# Designing a minibinder for an Amycolatopsis anti-sigma factor antagonist

The target is an anti-sigma factor antagonist from an unclassified Amycolatopsis, possibly a single domain of it: MSSNEPPEPPPLVIPDEQPALQCSVSRRGSAVVVAVADELDLLTVPEFSRTLTAIQAAAAGPVVLDLTAVTFLDSSGINAIVRASRDADDNPTRLRVVADGPTVLKTIQLAGAHELITLVPTVDDALALP

The starting binder is a helical protein of 86 residues: MKKKKKKIRELNKEIYYTLLQILDVGGEPYAEFAKKLEKAYQKGTLTKEKVEELIEEYKVNPEIRKLTYELYKLSEEFEKLLKEIQ

In silico complex, binder last:
Amino acid sequence: MSSNEPPEPPPLVIPDEQPALQCSVSRRGSAVVVAVADELDLLTVPEFSRTLTAIQAAAAGPVVLDLTAVTFLDSSGINAIVRASRDADDNPTRLRVVADGPTVLKTIQLAGAHELITLVPTVDDALALP
Amino acid sequence: MKKKKKKIRELNKEIYYTLLQILDVGGEPYAEFAKKLEKAYQKGTLTKEKVEELIEEYKVNPEIRKLTYELYKLSEEFEKLLKEIQ
Repeated sequence: MSSNEPPEPPPLVIPDEQPALQCSVSRRGSAVVVAVADELDLLTVPEFSRTLTAIQAAAAGPVVLDLTAVTFLDSSGINAIVRASRDADDNPTRLRVVADGPTVLKTIQLAGAHELITLVPTVDDALALP
Repeated sequence: MKKKKKKIRELNKEIYYTLLQILDVGGEPYAEFAKKLEKAYQKGTLTKEKVEELIEEYKVNPEIRKLTYELYKLSEEFEKLLKEIQ
């Protein structure tokens, strides 16, 4: 239940007819890997948040958010990732975020979010965490 | 309406690419400057007065100043279009 305390302002939202999130979900051992592609931004974040919340609620082990195929990320996406990290039972290492591209990493840095999430460069690194 | 939604997304992308360009040109000394610009954009408070206040506070060089005014114009257009579809 991720109902406690997202102090961040709501993301910018454009009404209706939002483009579809490019997302795939797979299982690697006890972990669930959520791979997002293309844009994670003001238009795709609502579907992303619902999807990730449902996955986190059903998962028996860690959830790995793989952003390596994301081509554009804005503050809406970052805020959603930060909220999902906090909602993971106050255990920030349960959600493990994978990013290695300079644009995505710089946007995470711009938002100051790198200290608020568990960030590693590869899915294999995320799976190796205790 | 569909054309305006597409333009809003394009402006949002241009705004973020401009913010990242400010970081690329300025480097670490301008990280907090860029963060303050981004937060003002998010809140809809990136006014000309705010931009000029930040430019003076951080003593930005001419290249960063030019990029910052470009960002302001993009943000102004974004806010106008956003109000039209709300």

Binder helix 1 lies across the site. Toward its start it meets target loops bearing E39, D41, F72 and D74, and farther along it meets the target helix bearing K106, T107 and L110. Binder helix 2 sits alongside, near target S75 and L110.

Every structure and outcome here is predicted by computation, and none is measured. Each mutant is compared with the parent, the best design so far.

## Helices 1 and 4

What does I85L do at the binder's C-terminal end?

Result: predicted binding is essentially unchanged, and the parent stays. Neither side chain keeps steady contact with the target, and the two are alike in size and hydrophobicity.

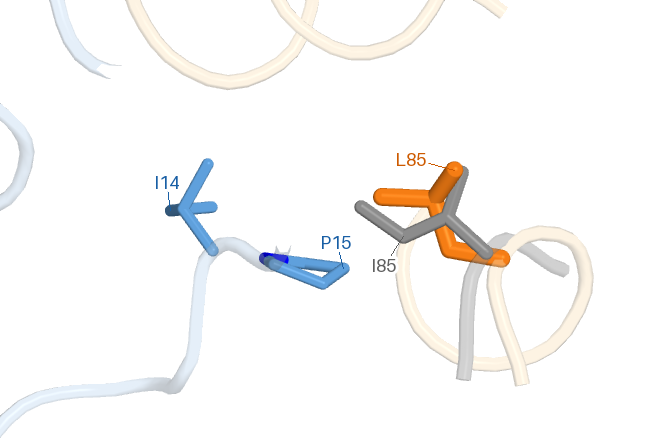
I85L with target I14 and P15; in the close-ups, the old side chain is gray, the new one orange and target residues blue. These views use one predicted model apiece and draw its polar contacts as dashes; the description keeps to bonds found in a majority of the models.

How does the binder fare with N12S and Y16L together?

Result: a large predicted loss. In the parent, N12 packs against target L42 and hydrogen-bonds to D74. Binder Y16 contacts target F72, D74, T107 and L110 and hydrogen-bonds to both the side chain and backbone of S75. The mutant has no reliable placement on the target. Serine is shorter than asparagine and leucine lacks tyrosine's ring and hydroxyl, so either could be responsible.

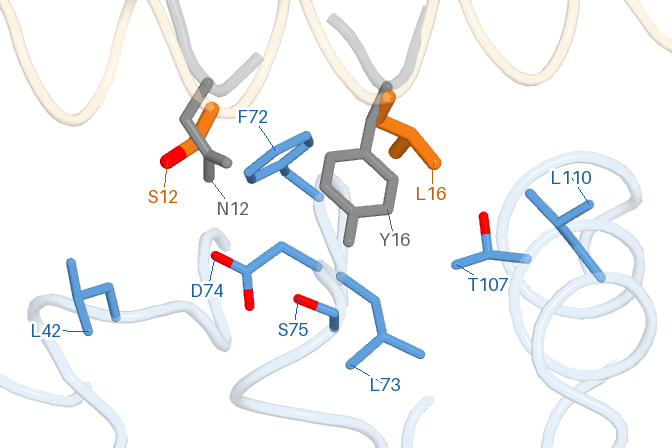
Y16L and N12S near target L42, F72, D74, S75, T107 and L110.

What about F78W, in helix 4?

Result: it ranks lower. Neither ring touches the target consistently, so the contacts offer no explanation. The larger tryptophan may disturb the binder's own packing.

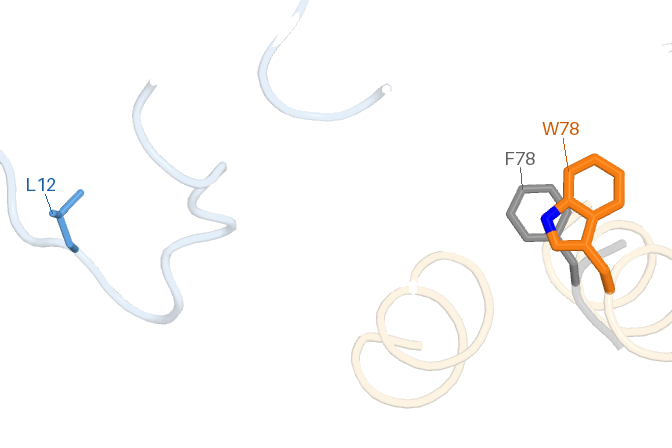
F78W with target L12.

What follows from combining I8K and R9Y?

Result: predicted binding is much weaker. Binder I8 only grazes target L42, whereas R9 lies against target P19, E39 and L43 and forms a salt bridge with D41. Tyrosine cannot supply that positive charge, a plausible reason why no convincing complex emerges, although the new lysine may contribute.

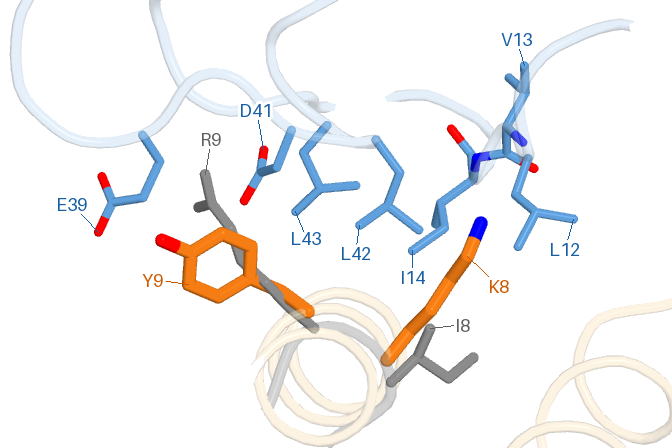
R9Y and I8K, overlaid on the parent's pose, near target E39, D41, L42 and L43.

Does L20V make a difference?

Result: a large predicted loss. Valine touches target K106 just as leucine does, and binder D24 even adds packing there, so the contacts do not account for it. Valine is shorter and branches close to the backbone, which may suit both this helix and the reach to the target poorly.

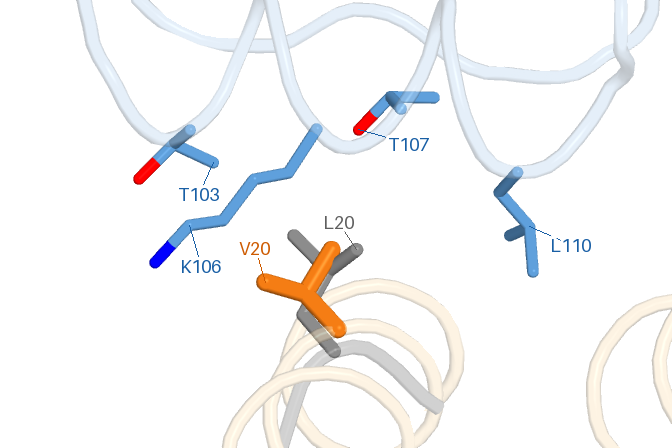
L20V facing target T103, K106, T107 and L110.

Where do R9N and K35V leave the design?

Result: it ranks far lower, with no dependable binding position. Asparagine is neutral and much shorter than arginine, so it cannot reproduce the salt bridge to target D41. Binder K35, in helix 2, only brushes target L110, A111 and G112 in the parent. That makes position 9 the likelier cause, though the pair cannot prove it.

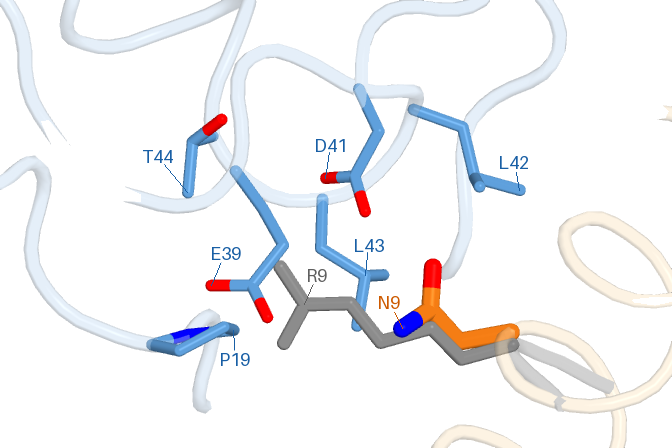
R9N, overlaid on the parent's pose, near target P19, E39, D41 and L43.

And if the mutations are R9F and K13W?

Result: again, predicted binding is far weaker. Binder K13 normally rests against target F72 and forms a salt bridge with E39, next to the one between R9 and target D41. The aromatic replacements leave both acids without these partners, which may be why the mutant finds no clear way to dock.

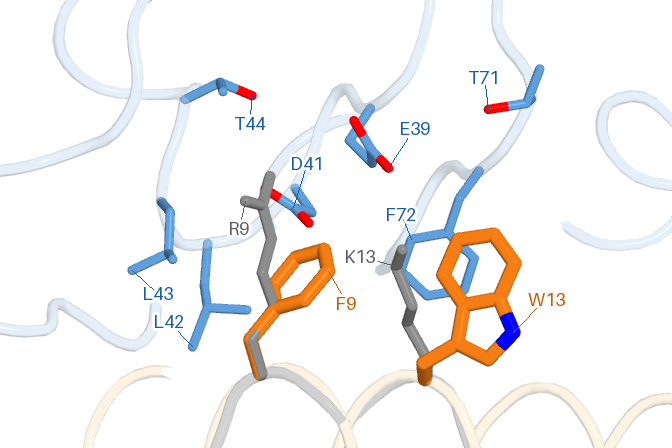
R9F and K13W, overlaid on the parent's pose, near target E39, D41, L43 and F72.

## Around target K106, Q109 and L110

What is the effect of L23I with E28D?

Result: a predicted loss. Binder L23 packs against target L110, but isoleucine hardly reaches it. Position 28 lies in a binder loop with no steady target contact either way. The looser hydrophobic fit is a reasonable explanation, though an effect on the loop remains possible.

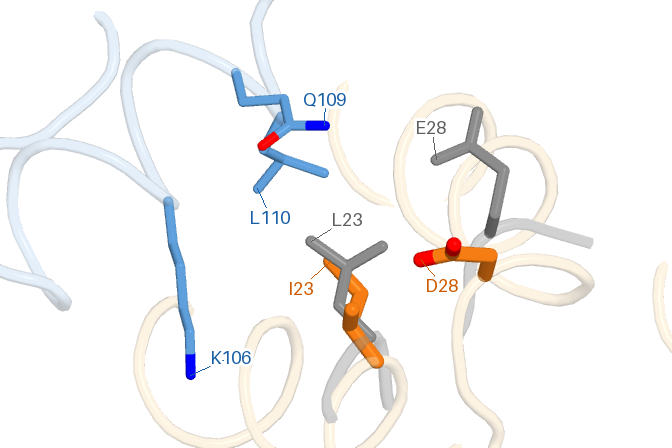
L23I and E28D, with target K106, Q109 and L110.

How do L20H and K35Q compare with the parent?

Result: the mutant ranks higher and becomes the parent. Binder H20 keeps leucine's contact with target K106, extends to T103 and hydrogen-bonds to T107. Its ring offers both a packing surface and polar nitrogens, a sensible match for threonines.

Where lysine made only glancing contact, Q35 packs against target L110 and hydrogen-bonds to the backbone of Q109. Binder L23 also picks up target Q109. Both mutations add contacts, so neither can claim the gain alone.

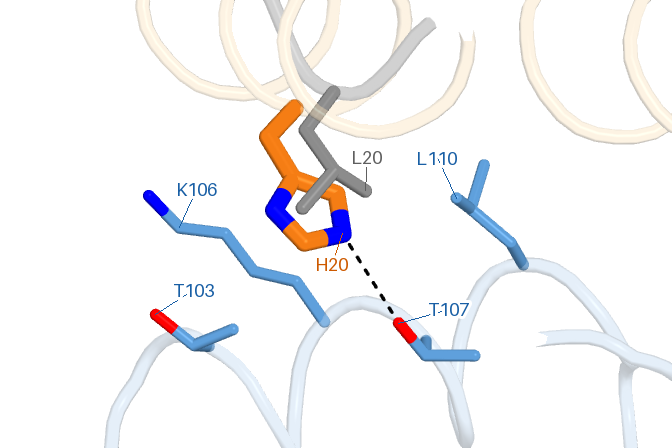
L20H facing target T103, K106, T107 and L110.

What happens with K2R and E28P?

Result: the rank is about the same, so neither is kept. Arginine, like lysine, only skims target E17, and binder position 28 still has no lasting target contact. Binder L23 loses its packing with target Q109, apparently at little cost.

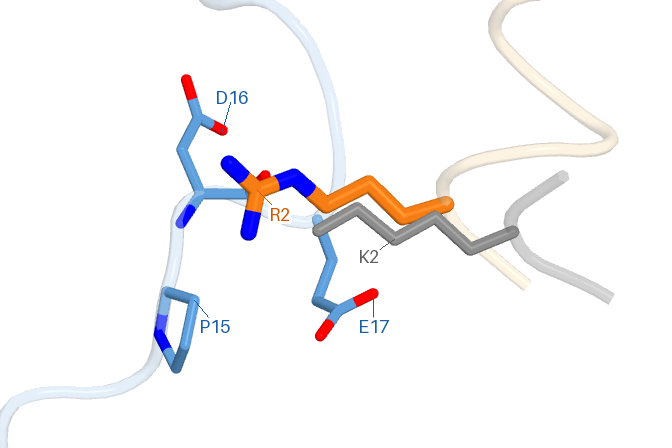
K2R near target P15, D16 and E17.

How does the interface respond to L23Y and Q35E?

Result: predicted binding is much weaker. Binder Y23 meets the same target residues as leucine: K106, Q109 and L110. Binder E35 still touches target L110 but loses the hydrogen bond to the Q109 backbone, as expected if glutamine's amide was the donor.

Elsewhere, binder Y16 and L19 lose target L110, and Y17 loses target F72, despite new contacts from binder K2, N12 and F78. Tyrosine's bulk, glutamate's charge or both may unsettle the fit.

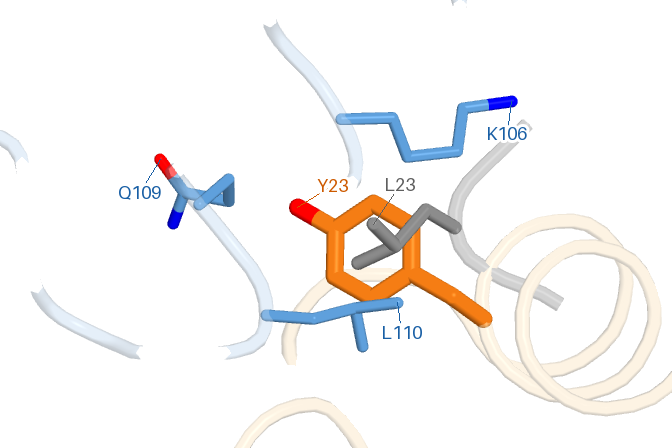
L23Y against target K106, Q109 and L110.

What comes of H20S with Q35Y?

Result: a large predicted loss. Binder S20 hydrogen-bonds to target K106 but gives up histidine's packing and its bond to T107. Binder Y35 touches target A111 in place of Q109 and L110. The whole binder shifts, with Y17 leaving target F72 and L23 leaving Q109, while F78 meets target L42. Shrinking one side chain and enlarging the other may both play a part.

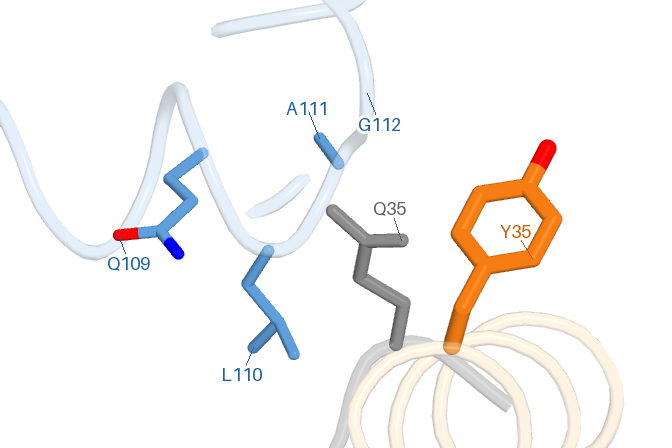
Q35Y near target Q109, L110, A111 and G112.

## Along helix 1

What do R9K and L23T do as a pair?

Result: the mutant ranks far lower, and its position on the target is uncertain. Lysine keeps the charge but lacks arginine's reach and broad guanidinium group for pairing with target D41. Threonine offers less hydrophobic surface than leucine to target L110. Since both change, we cannot say whether lysine alone would serve.

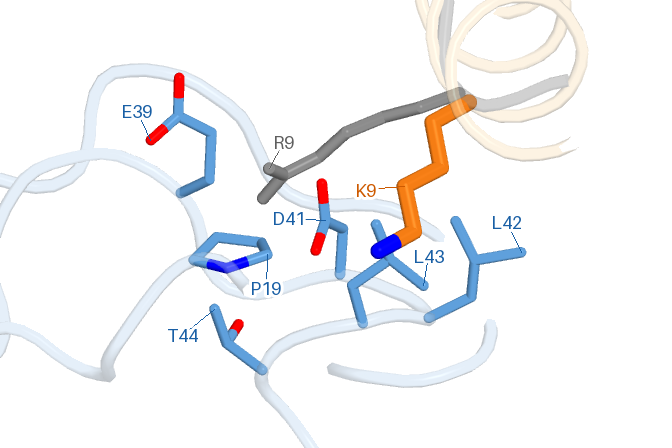
R9K, overlaid on the parent's pose, near target P19, E39, D41 and L43.

What is predicted for K13F with H20S?

Result: much weaker binding, with no trustworthy pose. Phenylalanine might pack against target F72, but it cannot form lysine's salt bridge with E39. Serine again removes the ring that spans target T103, K106 and T107, so the damage could come from either site.

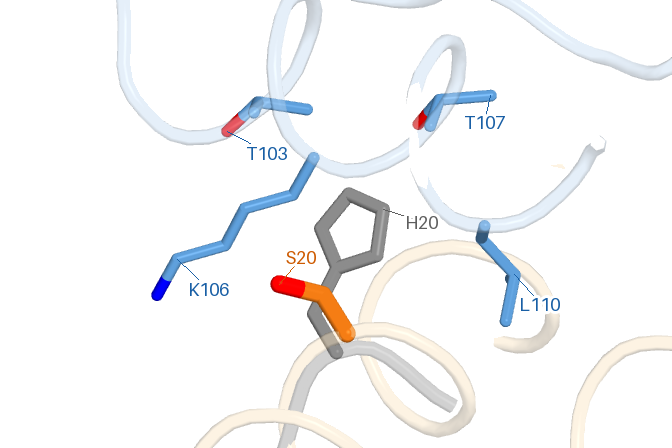
H20S facing target T103, K106, T107 and L110.

How about I8A together with K13Q?

Result: a large predicted loss, and again no settled complex. Glutamine is long and polar but neutral, so the salt bridge to target E39 is unavailable. Binder I8 has only marginal contact with target L42, which points toward the missing charge, though isoleucine may also support the binder's fold.

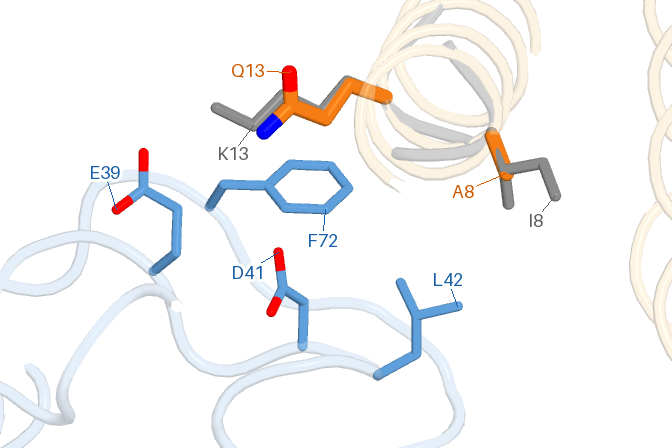
K13Q and I8A, overlaid on the parent's pose, near target E39, D41, L42 and F72.

## Helix 2 and neighbouring helix 1

What changes with E14Q and A31T?

Result: a predicted gain, and both mutations pass into the parent. Binder A31 scarcely meets target Q109, while threonine packs against it and hydrogen-bonds to it, as its methyl and hydroxyl groups allow. Binder L23 loses its own contact with that glutamine.

Position 14 has no steady target contact before or after. T31 is the visible explanation, but removing a negative charge through E14Q could also help.

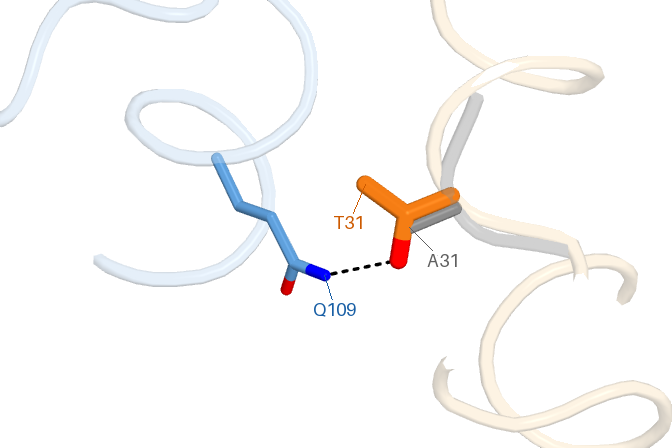
A31T beside target Q109.

Where does Y16D with Y17P rank?

Result: far lower, with no credible docked arrangement. Both binder tyrosines pack against target F72 in the parent, and Y16 also hydrogen-bonds to target S75. Aspartate removes that ring and would put a negative charge near target D74. Proline removes the other ring and tends to break helices. Either could be enough.

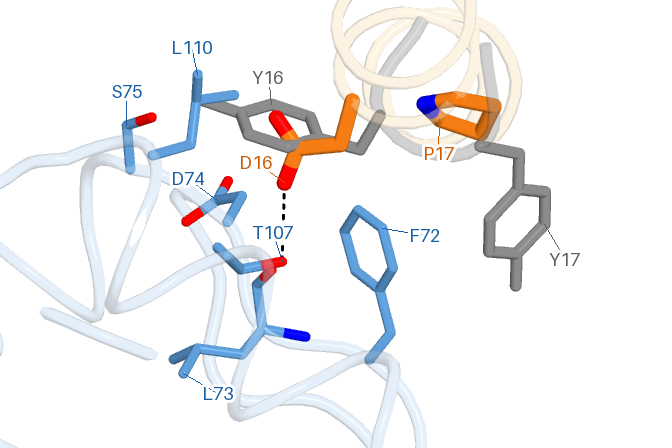
Y16D and Y17P near target F72, D74, S75, T107 and L110.

What does the single mutation A34F bring?

Result: predicted binding is much weaker. Phenylalanine packs against target L110, which alanine only brushes. However, binder Y16 and L19 lose their contacts with that leucine, and Y17 loses target F72. The ring probably crowds helix 1 out of position, so the new contact comes at the expense of established ones.

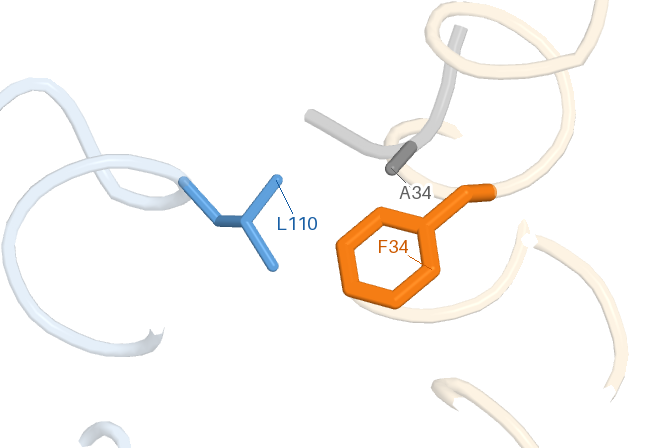
A34F beside target L110.

And what of E38H, a turn farther along helix 2?

Result: predicted binding is stronger, and the mutation is kept. In this parent, binder E38 has just a faint contact with target S75. Histidine packs against target L110 and A111 and hydrogen-bonds to the L110 backbone. Binder L23 regains target Q109, while Q42 loses its hydrogen bond to target S75 but still touches it.

This mutation stands alone, so the gain is its own. A ring that can donate a hydrogen bond seems to suit the end of this target helix better than a carboxylate.

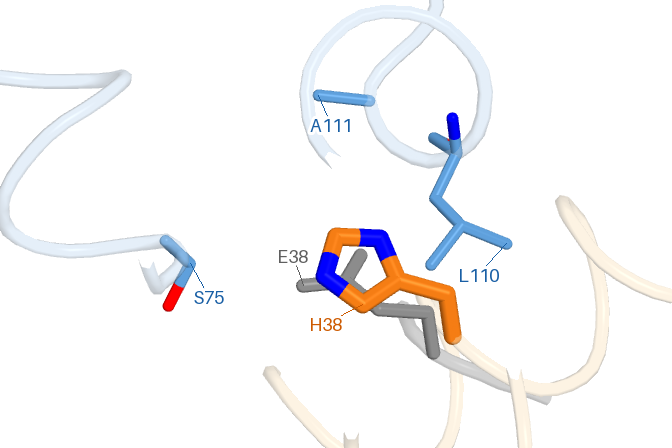
E38H near target S75, L110 and A111.

## The whole interface

The best design carries E14Q, L20H, A31T, K35Q and E38H. It ranks far higher than the start, and its interface is predicted with confidence.

Its sequence is: MKKKKKKIRELNKQIYYTLHQILDVGGEPYTEFAQKLHKAYQKGTLTKEKVEELIEEYKVNPEIRKLTYELYKLSEEFEKLLKEIQ

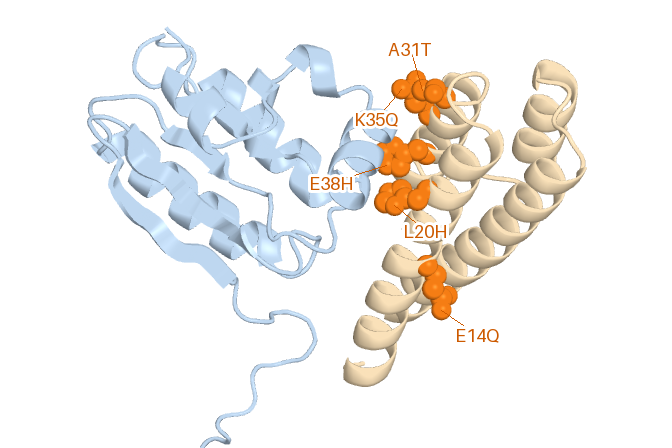
The final complex, with the target pale blue, the binder pale orange and side chains that differ from the start as orange spheres.

What does this target want from a binder? At the acidic loop, the predictions favor binder R9 and K13, paired with target D41 and E39. In the middle they favor N12 bonded to target D74, Y16 bonded to S75, and both Y16 and Y17 against F72. These positions are only ever changed in paired mutations, so their individual importance is inferred.

Around target L110, the predictions favor leucines at binder 19 and 23 and a small residue at 34. The surrounding rim suits side chains that both pack and hydrogen-bond: binder H20 to target T107, T31 to Q109, and Q35 and H38 to the backbone of Q109 and L110. Binder D24 adds a salt bridge to target K106.

The predictions argue against removing the positive charges at binder 9 and 13, losing the tyrosine at 16, shortening position 20, or adding bulk at 34 or 78. New contacts appear most useful when they leave helix 1 seated against target F72 and L110.